Scientist: The target is the Phage-Barnase-EndoU-ColicinE5/D-RelE like nuclease 3 domain-containing protein from Candidatus Hadarchaeia.

Target sequence: MILLGASKFPRYKEPPLKTWAGDLKSIKSVFGKDVVLDSSTVKQILRGHPEMAKLRDLKESISLAVACPDFVFRGRYGENIAARKIEAGAFEGRWMMVPYEEGGRVKTAFIVSSVENIKKVVLWKR

Starting nanobody, numbered sequentially along the chain: QLQLVETGGGLVKPGGSLRLSCVVSGFTDDDYFMAWVRQAPGKELEWVSSIFGGLDSTYYEDSVKGRFTISTDNAKNTLYLQMSSLKPEDTAVYYCARKAITVARYEYWGQGTQVTVSS

Co-folded model of the target and the binder:
Amino acid sequence: MILLGASKFPRYKEPPLKTWAGDLKSIKSVFGKDVVLDSSTVKQILRGHPEMAKLRDLKESISLAVACPDFVFRGRYGENIAARKIEAGAFEGRWMMVPYEEGGRVKTAFIVSSVENIKKVVLWKR
Amino acid sequence: QLQLVETGGGLVKPGGSLRLSCVVSGFTDDDYFMAWVRQAPGKELEWVSSIFGGLDSTYYEDSVKGRFTISTDNAKNTLYLQMSSLKPEDTAVYYCARKAITVARYEYWGQGTQVTVSS
């Protein structure tokens, strides 16, 4: 059995954060509470989803999805999942998905091609 | 207890093809990401491809785009990587990995399967 520690994952190069610096960003959700996005979460997102390096500004894209979603779905463990259609750039026509805790933290982010077949409760819709 | 087992590696000539499989056991989540990650001799792990299993959203590292195809068969709990136009630079141990959509890191990893592309 091979033990899989943190070293198994460090080869993924995190894309540089080009347009935004800082340790912490507070984002007001559509439900009115502050949600925190920190730099360590952004780095982990890029490590798990290296294709997101093609976004011009990942921090801003995540922030926009939390603040101005098209939908918010209920996550499996009680979290919110903000969904926002990407209007321009490398992923135009796809969807930014951002799991977060209301009044807490952004947990992660990922991109999907469509939300039409998502079998989750809609908590909020634009 | 979730386990991942890769198969389908082997020795192949440049320009050849292979299909890797990763059988998932103990898997119960409806929403997941899976990835193929490779490690060439003396090099760090390199992400190859990812798929959102529920929606077939796929992503590829630039050097494999157009040559490799990631797919799933949810009825068989199996992840595939179809590799075509193989090059010596594709020589590596290939791992499959899995994470839930709500976590940032891949938490489950297979033992790997060796792919060798050589004349």

Colleague: Every structure and binding outcome we discuss is computed rather than measured.

Scientist: What does Ala104Gln do in the binder's CDR3?

Colleague: Predicted affinity is lower, so the starting design remains the template. Alanine rests against the target's Gln44. Glutamine keeps that contact and adds a hydrogen bond to the backbone of target Lys107, but this may not repay the cost of fitting in a larger, polar group.

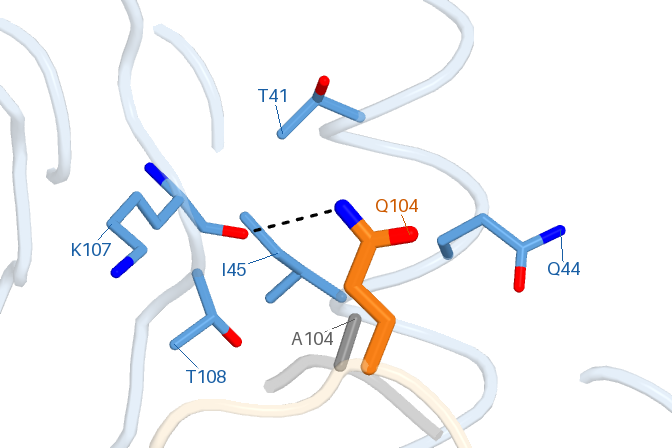
Ala104Gln near target Gln44 and Lys107, with the old side chain gray, the new one orange and target residues blue. Here and below, any dashes link polar atoms that lie close in one sampled model; the text counts only contacts that most of the models share.

Scientist: And Arg105Glu, next door?

Colleague: It is predicted to be helpful and becomes the template. Arginine only grazes the target's Ala6, Phe9 and Gln44, whereas glutamate settles against Gln44 and forms a salt bridge with target Arg47. Removing a positive charge near Arg47 may matter as much as adding a negative one.

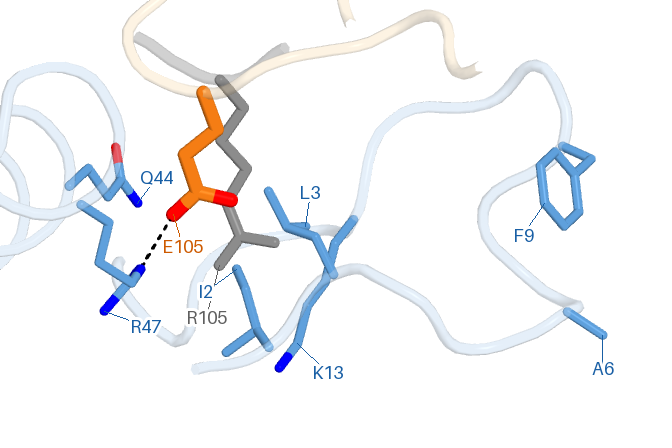
Arg105Glu with target Ala6, Phe9, Gln44 and Arg47.

Scientist: How does Ala104Asn fare on that template?

Colleague: The calculation strongly disfavors it. Alanine touches target Gln44 and Ile45. Asparagine gives up Ile45 and hydrogen-bonds to the target's Gln44, Thr108 and Lys107 backbone, while the binder shifts and its Glu105 stops packing against Gln44. Since both amides lose, this spot seems to suit a small, nonpolar residue.

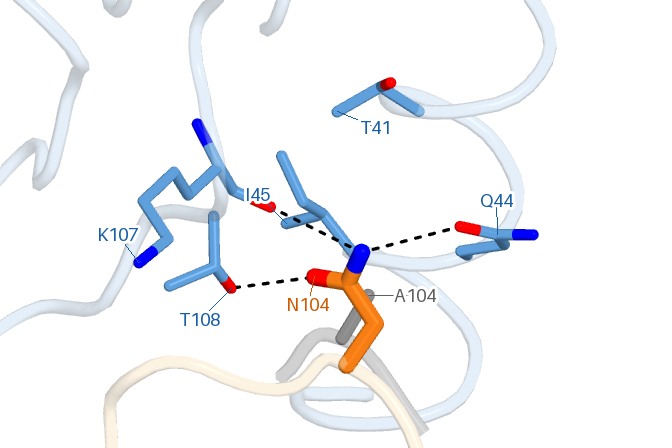
Ala104Asn with target Gln44, Ile45, Lys107 and Thr108.

Scientist: What about Tyr106Thr, also in CDR3?

Colleague: That is predicted to be very damaging. Tyrosine lies against target Gly48, where the lack of a side chain can let a flat ring approach the backbone. The threonine candidate cannot be placed reliably on the target, so its contacts are unknown.

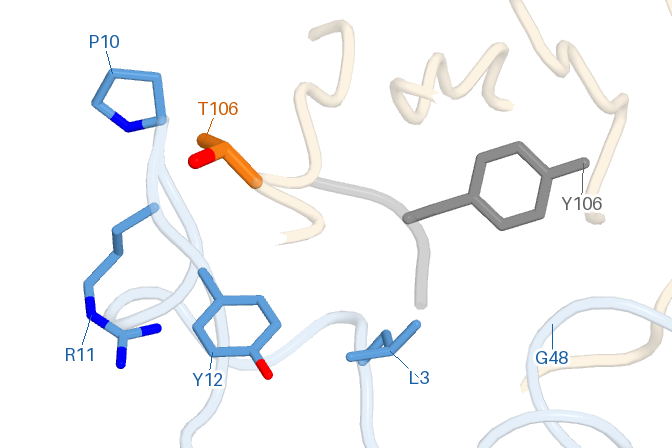
Tyr106Thr laid onto the earlier design's pose, near target Tyr12 and Gly48.

Scientist: Suppose CDR3 takes Lys99Met.

Colleague: Predicted affinity drops. Lysine both touches target His49 and hydrogen-bonds to it. Methionine contacts target Gly48 and His49 without that bond, the binder moves, and its Glu105 loses its contacts with target Gln44 and Arg47. The lysine's amine may help hold the loop in register, and it stays.

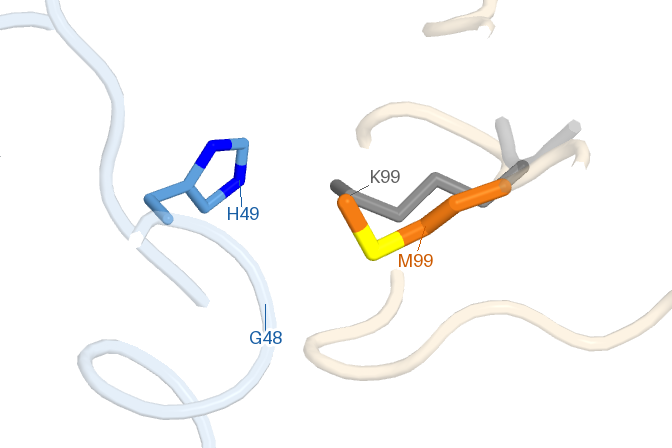
Lys99Met with target Gly48 and His49.

Scientist: What happens with Thr102Leu in the same loop?

Colleague: This substitution is predicted to be harmful. Threonine brushes the target's Tyr77, Glu79, Lys107 and Thr108, while leucine presses against target Tyr77 and Pro99. The extra bulk may displace the binder, as the pose changes and its Tyr59 and Glu105 lose packing with target Phe91 and Gln44, respectively.

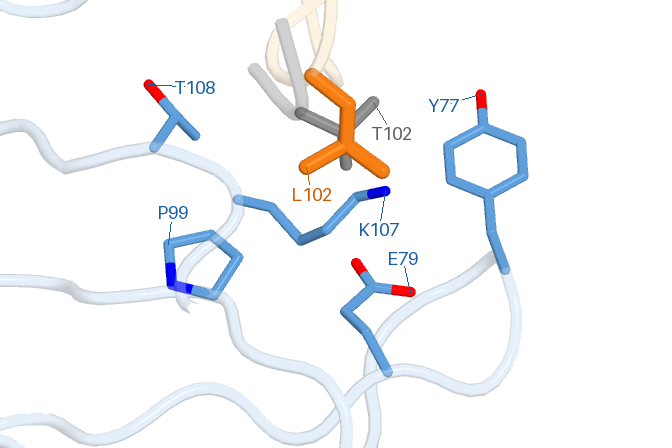
Thr102Leu with target Tyr77, Glu79 and Pro99.

Scientist: Over in CDR2, what does Tyr59Phe do?

Colleague: Predicted affinity is higher, and this candidate is the new template. Either ring sits against target Glu51, Phe91 and Ile111, but phenylalanine lacks the hydroxyl that bonds to the Ile111 backbone. Perhaps that bond does not cover the cost of taking the hydroxyl out of water. The binder's Trp109 also gains a contact with target Ala6.

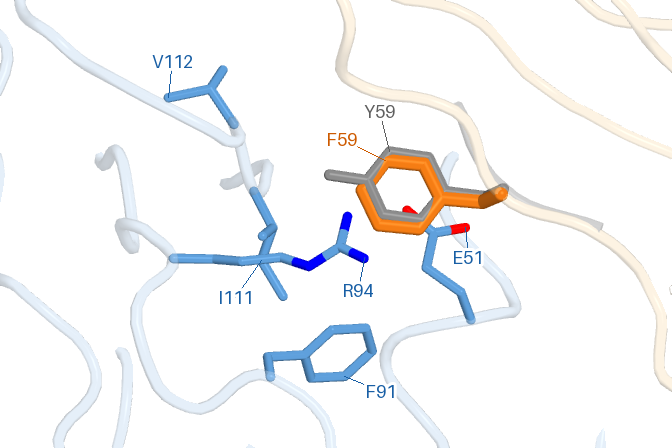
Tyr59Phe with target Glu51, Phe91 and Ile111.

Scientist: And Phe33Trp, in CDR1?

Colleague: The calculation favors it, so it joins the template. Tryptophan meets the same target residues as phenylalanine, His49 and Phe110. Its broader ring system plausibly covers those aromatic side chains more fully.

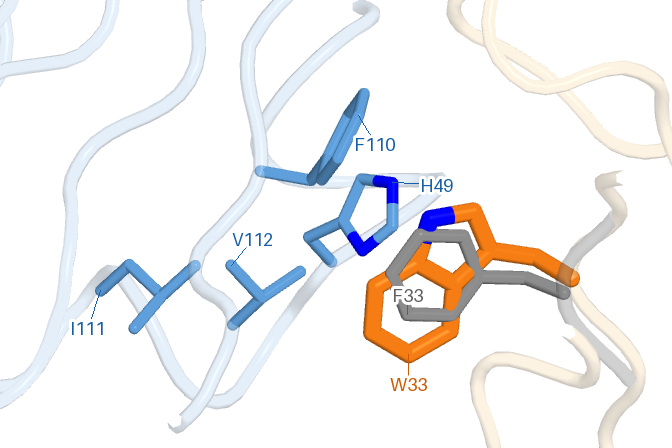
Phe33Trp with target His49 and Phe110.

Scientist: Back in CDR3, how does Tyr106Ile compare?

Colleague: Predicted affinity is far lower. The template's tyrosine still lies on target Gly48, but isoleucine, like threonine, yields no trustworthy binding arrangement. Hydrophobicity alone appears insufficient, and the ring's reach or flatness may be what counts.

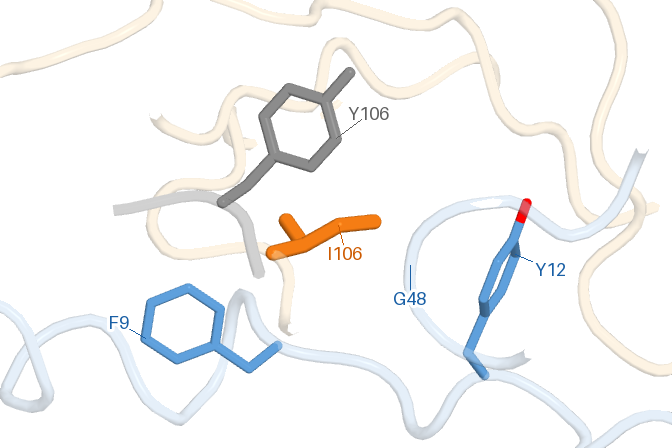
Tyr106Ile with target Phe9, Tyr12 and Gly48.

Scientist: What comes of Thr102Tyr?

Colleague: It is predicted to be severely harmful. In this template threonine rests on target Glu79. Tyrosine adds a hydrogen bond there and spreads over the target's Tyr77, Pro99, Lys107 and Thr108, but binder Ala104 parts from target Ile45. As with leucine, bulk here seems to gain local contacts while disturbing the fit elsewhere.

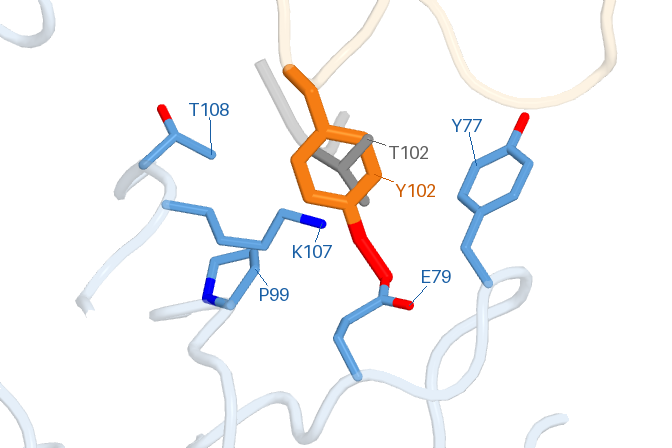
Thr102Tyr with target Tyr77, Glu79, Pro99, Lys107 and Thr108.

Scientist: How about Trp33Gln in CDR1?

Colleague: The calculation heavily disfavors it. Tryptophan's packing against target His49 and Phe110 gives way to a complex too uncertain to interpret. With tryptophan ahead of both phenylalanine and glutamine, I infer that this patch wants a large aromatic surface.

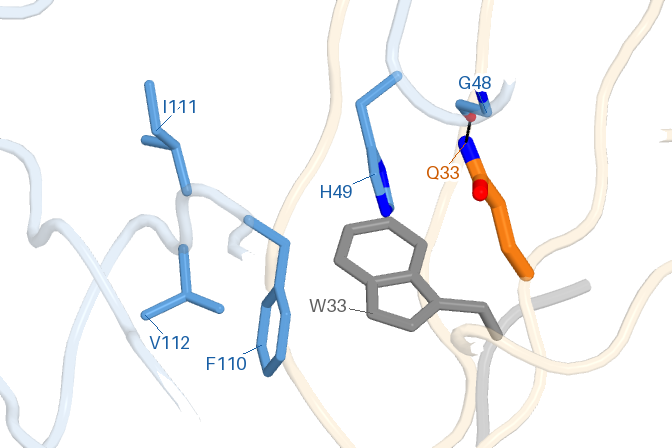
Trp33Gln with target His49 and Phe110.

Scientist: What does Gly53Pro do in CDR2?

Colleague: It is predicted to be advantageous and is carried into the template. Neither residue makes a lasting contact with the target, so contacts don't explain the gain. Proline restricts the backbone and might steady the loop that carries the binder's Phe52 and Leu55.

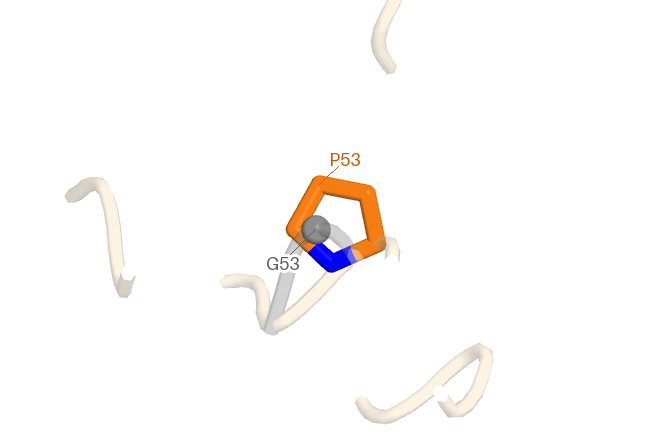
Gly53Pro, with no target residue close enough to be drawn.

Scientist: And Thr58Gln, further along that loop?

Colleague: Predicted affinity is essentially unchanged, and the template keeps threonine. Both side chains only skim target Arg94, so there is probably little to gain or lose.

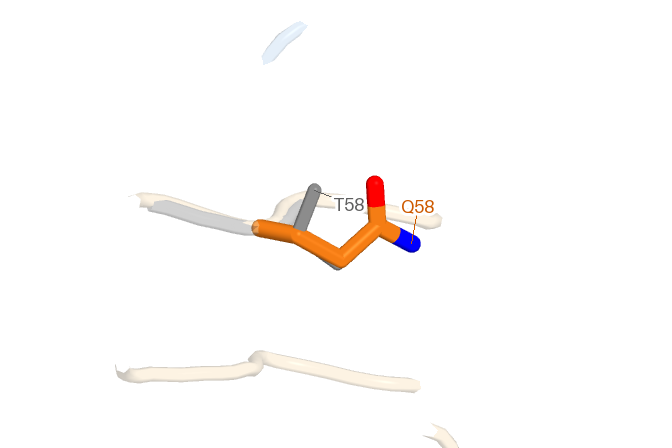
Thr58Gln, with no target residue near enough to show.

Scientist: What is the effect of Asp31Leu in CDR1?

Colleague: It is disfavored by the calculation. Aspartate forms a salt bridge with target Lys120, which the uncharged leucine hardly touches. A new hydrogen bond from binder Asp29 to target Tyr77 apparently fails to make up for the lost charge pair.

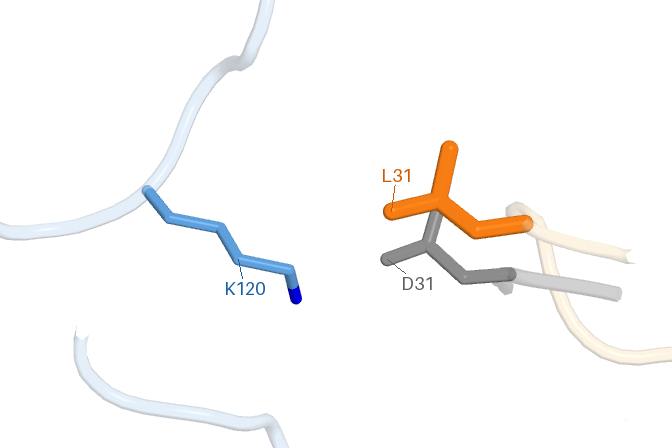
Asp31Leu with target Lys120.

Scientist: How does Ile101Val fare in CDR3?

Colleague: Predicted affinity falls, so isoleucine stays. Both residues contact target Phe110, but valine is a carbon shorter and may fill the space less well. The loss comes despite new hydrogen bonds from binder Asp29 and Asp30 to target Arg76 and Tyr77, respectively.

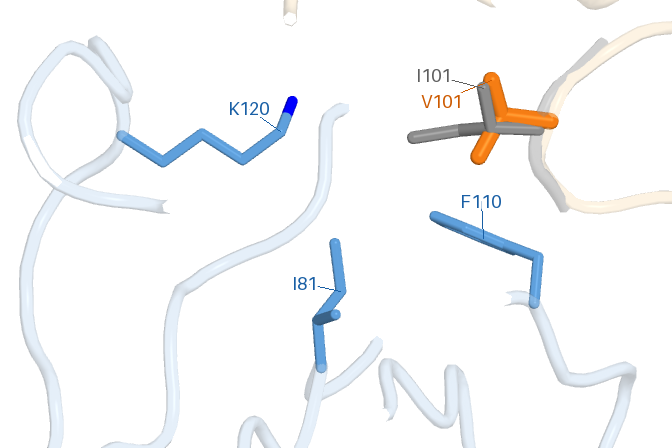
Ile101Val with target Ile81, Phe110 and Lys120.

Scientist: What about Glu105Leu?

Colleague: It is predicted to be harmless but brings no gain, and the template keeps glutamate. Here glutamate lies against target Gln44 and Arg47 without the earlier salt bridge. Leucine does likewise and also reaches target Tyr12. This suggests that the earlier benefit comes mainly from replacing arginine, and that a negative charge is optional.

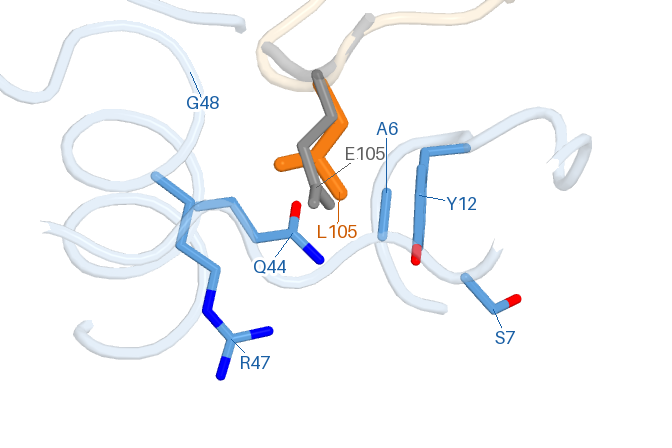
Glu105Leu with target Tyr12, Gln44 and Arg47.

Scientist: And Phe59Asn in CDR2?

Colleague: That is predicted to be tolerated, about level with the template, which keeps phenylalanine. Asparagine gives up the ring's contacts with target Phe91 and Ile111, but still touches target Glu51 and now hydrogen-bonds to it. The polar bond may offset the lost packing.

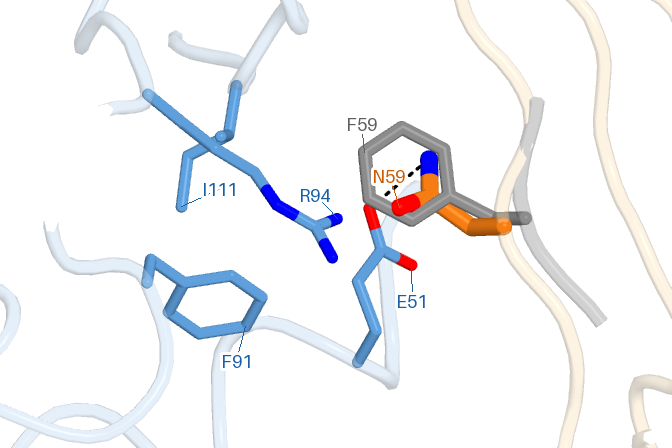
Phe59Asn with target Glu51, Phe91 and Ile111.

Scientist: Which candidate is best overall?

Colleague: The one with Phe33Trp + Gly53Pro + Tyr59Phe + Arg105Glu. Its predicted affinity is far higher than the starting design's, and its interface is modelled with confidence.

Its sequence: QLQLVETGGGLVKPGGSLRLSCVVSGFTDDDYWMAWVRQAPGKELEWVSSIFPGLDSTFYEDSVKGRFTISTDNAKNTLYLQMSSLKPEDTAVYYCARKAITVAEYEYWGQGTQVTVSS

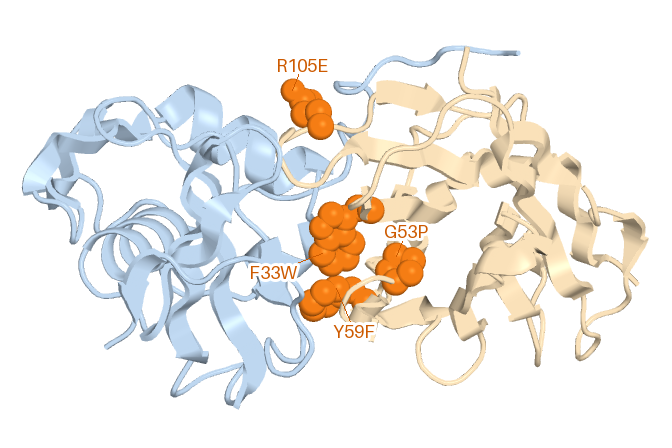
The whole final complex, with the target pale blue, the binder pale orange and side chains that differ from the start as orange spheres.

Scientist: So what does this target want from a binder?

Colleague: The predictions favor large aromatics at two binder positions: Trp33 against target His49 and Phe110, and Tyr106 against target Phe9 and Gly48. They also favor the binder's Ile101 on target Phe110, its Lys99 bonded to target His49, and its Asp31 paired with target Lys120. Binder Trp47, Phe52, Leu55 and Trp109 add modelled packing, though no substitution tests them.

Elsewhere on the binder, proline is preferred to glycine at 53, position 59 accepts phenylalanine or asparagine, and 105 accepts glutamate or leucine. The calculations argue against arginine at 105, against losing the rings at 33 and 106, and against enlarging Thr102 or Ala104, where the bigger side chains tried make new contacts yet lower predicted affinity.